Interviewer: The target is the stress-response A/B barrel domain-containing protein from Thalassiosirophycidae.

Target sequence: MATVVDHIVLLKVRPDATDEEIKRLFDGTANLKAIPGVISITIGATFVEPWMGDRRGGYTHALSCRLESKEALKLYQDHELHTKFKMDCIVPILEGPLLAVDYESVVVVAGDSK

Starting antibody Fv, heavy chain (HC) and light chain (LC), each numbered sequentially: VH: QVQLVQSGAEVKKPGSSVKVSCKASGGTFSRSLVSWVRQAPGQGLEWMGWILPIRGTTNYAQKFQGRVIITADESSNTAYMELNSLKSEDTAVYYCAKAPPTSNPENPENAFIYLDIWGQGTMVTVSS VL: DIVLTQTPLSLPVSLGDQASISCRSSQSLPDDPEWLGLHWYLQKPGQSPKLLIYKIMLRASGVPDRFSGSGSGTDFTLKISRVEAEDLGVYFCSQANEDPRLTFGAGTKLELK

Designer: Every structure and binding outcome here is computed from a prediction of the interface, not measured.

Interviewer: HC S32H + LC P33M: good idea or bad idea for binding?

Designer: Good idea; predicted affinity rises. The starting antibody has no reliable pose, but now LC Met33, in CDR-L1, rests against target Lys86, Val91 and Leu98. A flexible, greasy side chain plausibly suits that largely nonpolar patch. HC His32 makes no lasting contact, though this step cannot separate their contributions. The pair becomes our template.

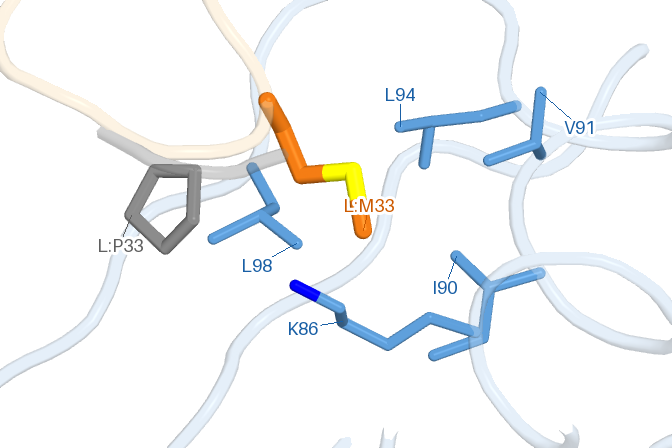
LC P33M near target Lys86, Ile90, Val91, Leu94 and Leu98, with the old binder overlaid on the new pose, the old side chain gray, the new one orange and target residues blue. The close-ups each come from a single predicted structure, whose polar contacts are dashed; the discussion ignores those that don't recur across predictions.

Interviewer: LC I56L + LC L102I: keep or toss?

Designer: Keep; modelled binding improves, so both join the template. Neither position, in CDR-L2 and CDR-L3 respectively, holds a contact before or after. Elsewhere, LC Lys55 is no longer close to the similarly charged target Arg14, and LC Leu58 loosens against target Val91. The effect may be indirect; the contacts don't settle it.

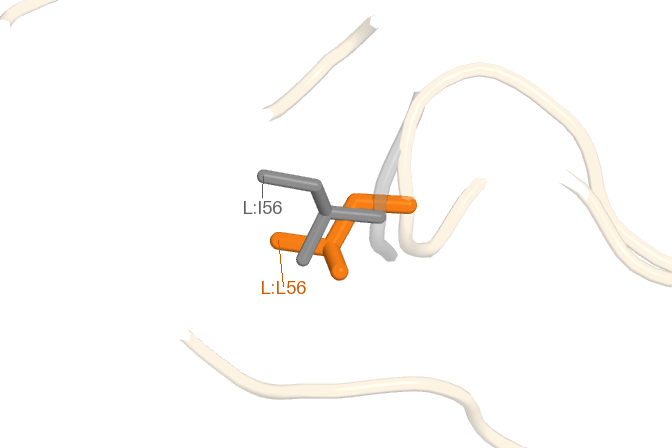
LC I56L, with no target residue near enough to draw.

Interviewer: Does LC W35F + LC L58F represent an improvement?

Designer: No, a large predicted regression, with no dependable pose. In the template, LC Trp35 lies against target Met87, while LC Leu58 grazes target Val91 and Pro92. The smaller ring at 35 may cover the methionine poorly, or the bigger side chain at 58 may crowd the helix.

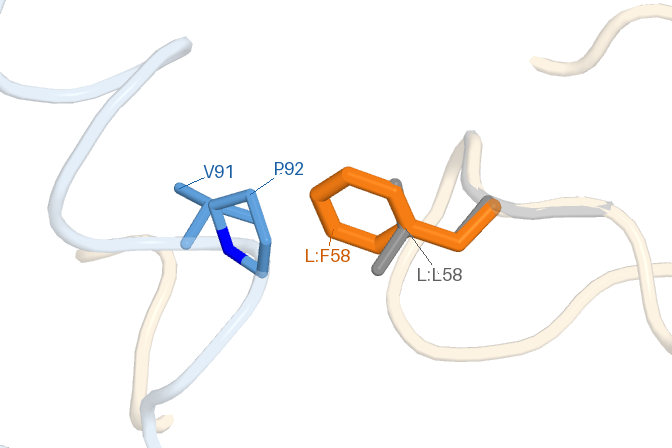
LC L58F beside target Val91 and Pro92, with the variant overlaid on the earlier pose.

Interviewer: Does LC E34D + LC L58R retain, exceed or fall short of the template's binding?

Designer: It falls far short in the prediction, and the pose becomes uncertain. LC Glu34 only brushes target Pro97, so shortening it removes little obvious contact. Arginine at LC 58 would bring charge beside nonpolar target Val91 and Pro92, a possible mismatch, but either mutation could be responsible.

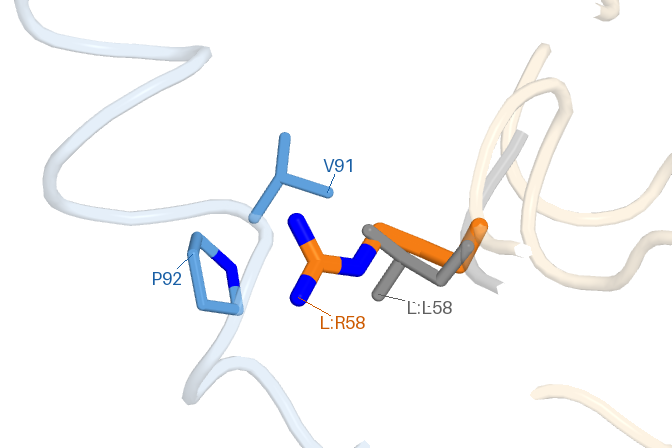
LC L58R beside target Val91 and Pro92.

Interviewer: Does HC P101H + HC F112L improve binding?

Designer: No, computed binding is much worse, with no trustworthy pose. Both sit in CDR-H3. HC Phe112 spreads across target Leu94, Glu95, Gly96 and Pro97, and its backbone hydrogen-bonds to that of Glu95. Leucine may lack the flat face for that stretch. HC Pro101 just skims target Pro15 and Glu95, but its rigidity could help shape the loop.

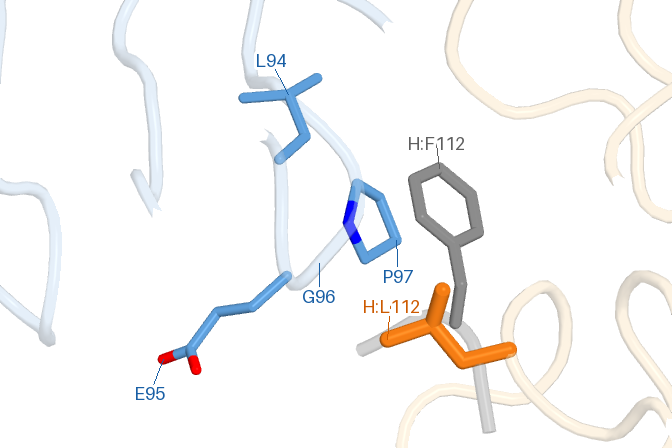
HC F112L with target Leu94, Glu95, Gly96 and Pro97.

Interviewer: Tell me what HC E109K does to affinity.

Designer: It sharply lowers predicted affinity, and no clear pose remains. HC Glu109 has no persistent target contact, so contacts don't explain this. Reversing its charge might disturb CDR-H3, or sit badly with a site that includes target Lys12 and Arg14.

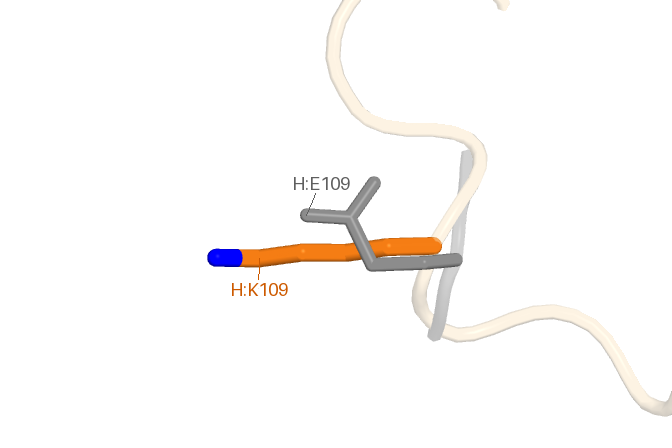
HC E109K, with no target residue within drawing range.

Interviewer: Is HC N104T a good idea or a bad one?

Designer: A good one; expected affinity goes up. HC Asn104 hydrogen-bonds to the backbone of target Gly57 and leans on Gly58. Threonine switches partners, both hydrogen-bonding to and packing against target Lys12. Its hydroxyl and methyl seem suited to lysine's charged tip and nonpolar stem. The gain comes even though LC Lys55 is again near target Arg14. Thr104 enters the template.

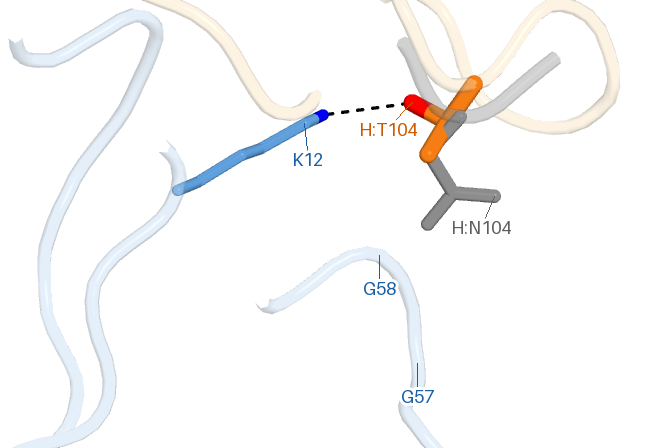
HC N104T with target Lys12, Gly57 and Gly58.

Interviewer: Keep or toss HC T104W + HC N107D?

Designer: Toss; modelled binding worsens greatly. HC Trp104 reaches target Lys12, Gly58 and Glu95, but lacks threonine's hydrogen bond to Lys12. HC Asp107 also loses the faint touch that asparagine has with that lysine. Broader packing apparently doesn't make up for what the pair gives away.

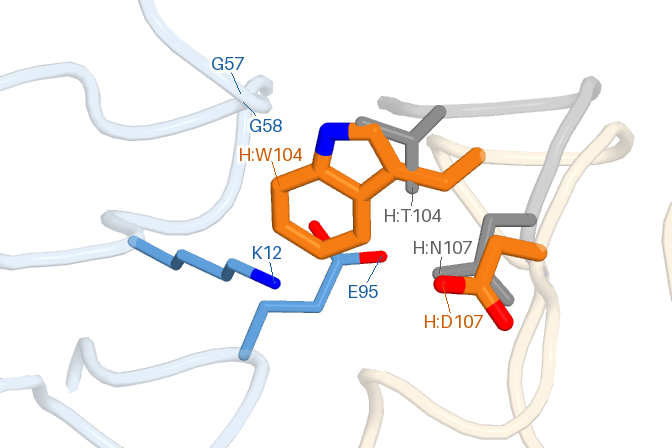
HC T104W + HC N107D with target Lys12, Gly57, Gly58 and Glu95.

Interviewer: Is HC S103I + HC T104S an improvement?

Designer: No, the prediction is a major regression without a settled pose. HC Ser103 nestles against target Pro15 and hydrogen-bonds to target Glu95 through both backbone and side chain. Isoleucine removes that hydroxyl and adds bulk. Serine at 104 keeps a hydroxyl but drops the methyl that may help against target Lys12. Either loss could matter.

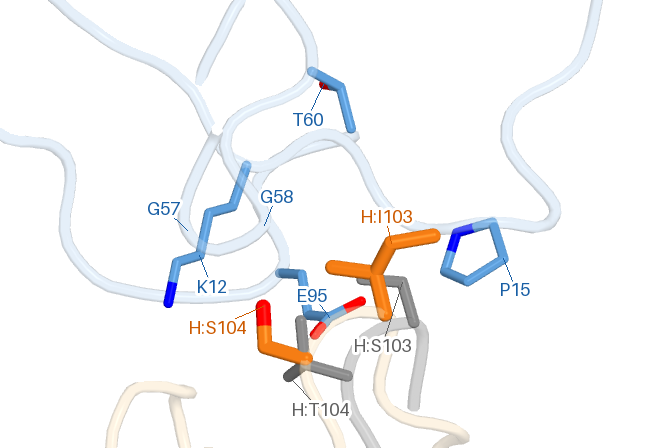
HC S103I + HC T104S with target Lys12, Pro15, Gly57, Gly58, Thr60 and Glu95.

Interviewer: Does HC S103Y + HC A111R match, beat or trail the template?

Designer: It trails by a wide margin in computed binding, and cannot be placed reliably. Tyrosine has a hydroxyl, but much farther out than serine's, probably too far for the same bond to target Glu95. HC Ala111 fits against that glutamate too. Arginine offers a complementary charge, but there may be no room for it.

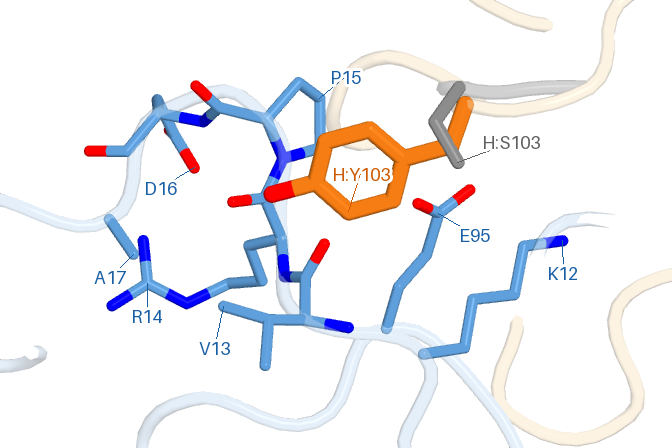
HC S103Y overlaid on the earlier pose, with target Lys12, Val13, Arg14, Pro15, Asp16, Ala17 and Glu95.

Interviewer: Does HC P101W + HC S103L improve binding?

Designer: No, predicted binding is far weaker, with no convincing pose. Leucine cannot supply serine's side-chain hydrogen bond to target Glu95, and tryptophan replaces a compact proline at the edge of target Pro15 and Glu95. The larger residues tried at HC 103 all fare badly, suggesting a snug polar spot, though each comes with another mutation.

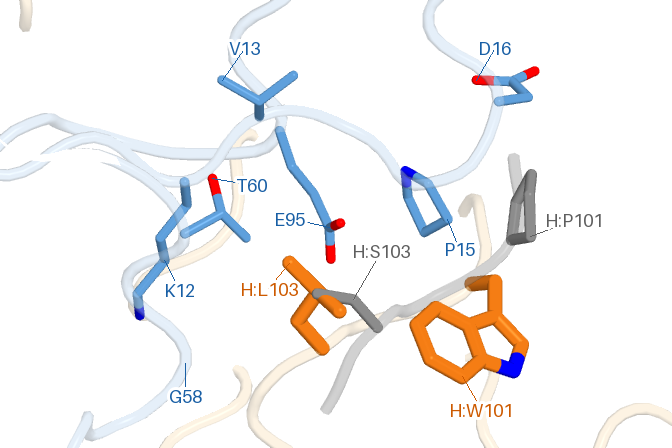
HC P101W + HC S103L with target Lys12, Val13, Pro15, Asp16, Gly58, Thr60 and Glu95.

Interviewer: What does LC M33D + LC K55W do to affinity?

Designer: It lowers expected affinity steeply, leaving the pose unresolved. LC Met33 packs against target Lys86 and Leu98; aspartate might attract the lysine but would suit the leucine poorly. LC Lys55, despite its nearness to target Arg14, hydrogen-bonds to the backbone of target Val91 and Leu94. Tryptophan removes the like charge, but also the amine that presumably makes those bonds.

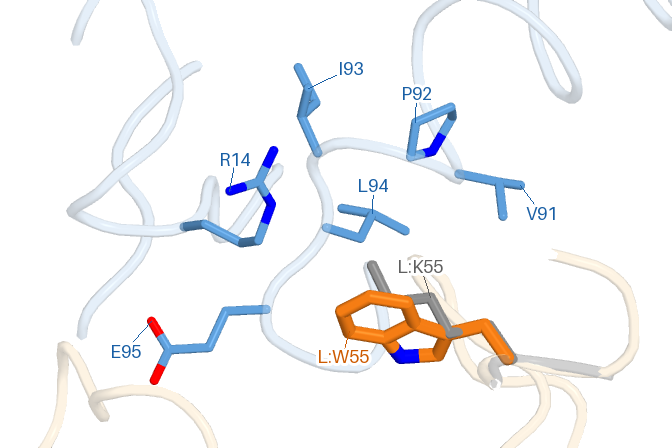
LC K55W overlaid on the earlier pose, with target Arg14, Val91, Pro92, Ile93, Leu94 and Glu95.

Interviewer: HC T102Y + LC L36F: good idea or bad?

Designer: Bad; predicted binding drops heavily, and the pose is no longer secure. HC Thr102 hydrogen-bonds to target Glu95, and LC Leu36 sits against target Val91. Both become larger aromatics, which could overfill their places or cost the bond to the glutamate.

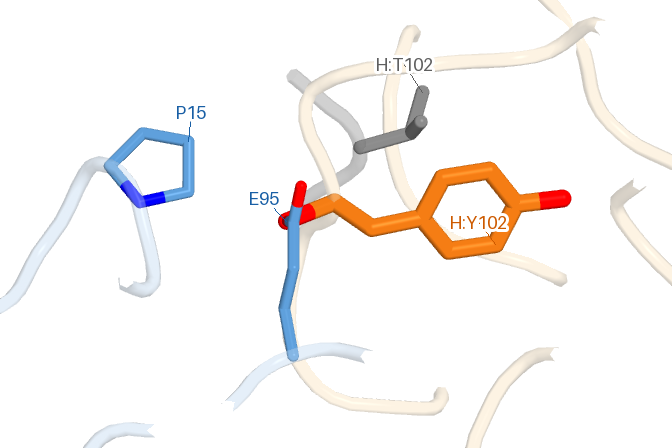
HC T102Y with target Pro15 and Glu95.

Interviewer: And HC F112Y + LC L58I, keep or toss?

Designer: Toss; modelled binding is much poorer. Yet HC Tyr112 keeps phenylalanine's packing along target Leu94 to Pro97 and the backbone bond to Glu95. LC Ile58 packs against target Val91, which leucine only grazes, and leaves Pro92. The contacts don't account for so large a drop. Burying tyrosine's hydroxyl or changing the branching at 58 might carry a cost.

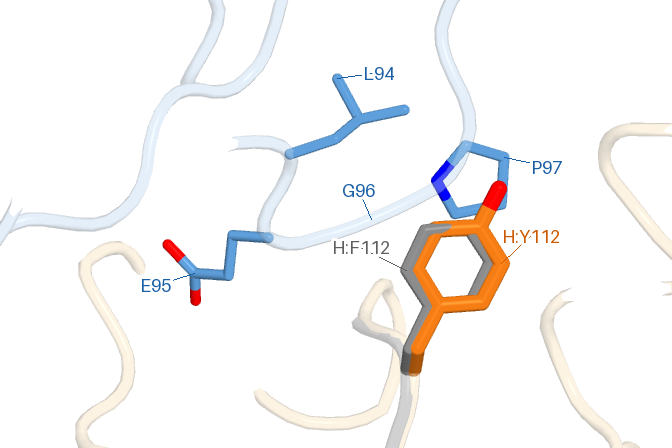
HC F112Y with target Leu94, Glu95, Gly96 and Pro97.

Interviewer: Does LC P30L represent an improvement?

Designer: Yes, a predicted improvement, and it joins the template. Neither proline nor leucine has a steady contact here, but nearby LC Met33 gives up target Lys86 and gains Leu94 and Pro97. Removing proline may let CDR-L1 settle the methionine into more hydrophobic surroundings.

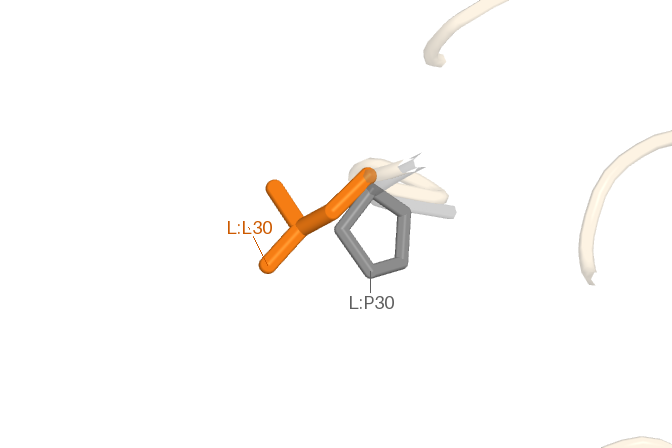
LC P30L, with no target residue close enough to show.

Interviewer: Which design comes out best overall?

Designer: The one carrying HC S32H + HC N104T + LC P30L + LC P33M + LC I56L + LC L102I. It has a confidently modelled interface and far better predicted binding than the start.

Its sequence is: VH: QVQLVQSGAEVKKPGSSVKVSCKASGGTFSRHLVSWVRQAPGQGLEWMGWILPIRGTTNYAQKFQGRVIITADESSNTAYMELNSLKSEDTAVYYCAKAPPTSTPENPENAFIYLDIWGQGTMVTVSS VL: DIVLTQTPLSLPVSLGDQASISCRSSQSLLDDMEWLGLHWYLQKPGQSPKLLIYKLMLRASGVPDRFSGSGSGTDFTLKISRVEAEDLGVYFCSQANEDPRITFGAGTKLELK

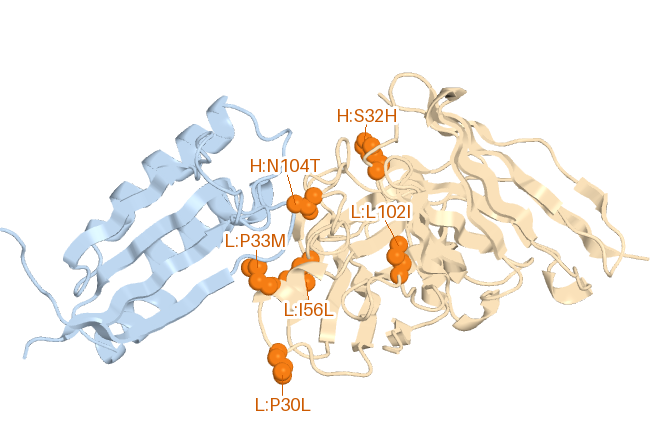
The whole final complex, with the target pale blue, the binder pale orange and side chains that differ from the start as orange spheres.

Interviewer: So what does this target want from a binder?

Designer: The predictions favor small CDR-H3 residues around target Lys12, Pro15 and Glu95. HC Ser103 hydrogen-bonds to Glu95, Ala111 packs against it, and Thr104 and the backbone of Asn110 bond to Lys12. HC Phe112 lays an aromatic ring along target Leu94 to Pro97.

On the light chain they favor nonpolar side chains: Met33 against target Leu94, Pro97 and Leu98, and Leu36 and Met57 against target Val91. Alongside these, LC Asp32 forms a salt bridge with target Lys86, and LC Lys55 bonds to the target backbone at Val91 and Leu94.

They disfavor lysine in place of HC Glu109. With less certainty, since those mutations come in pairs, they also disfavor bulk at HC 101 to 104 and 111, charge at LC 33, and replacing HC Phe112 or LC Trp35, Leu36, Lys55 or Leu58. Positions that make no contact still deserve attention, because they can move predicted binding either way.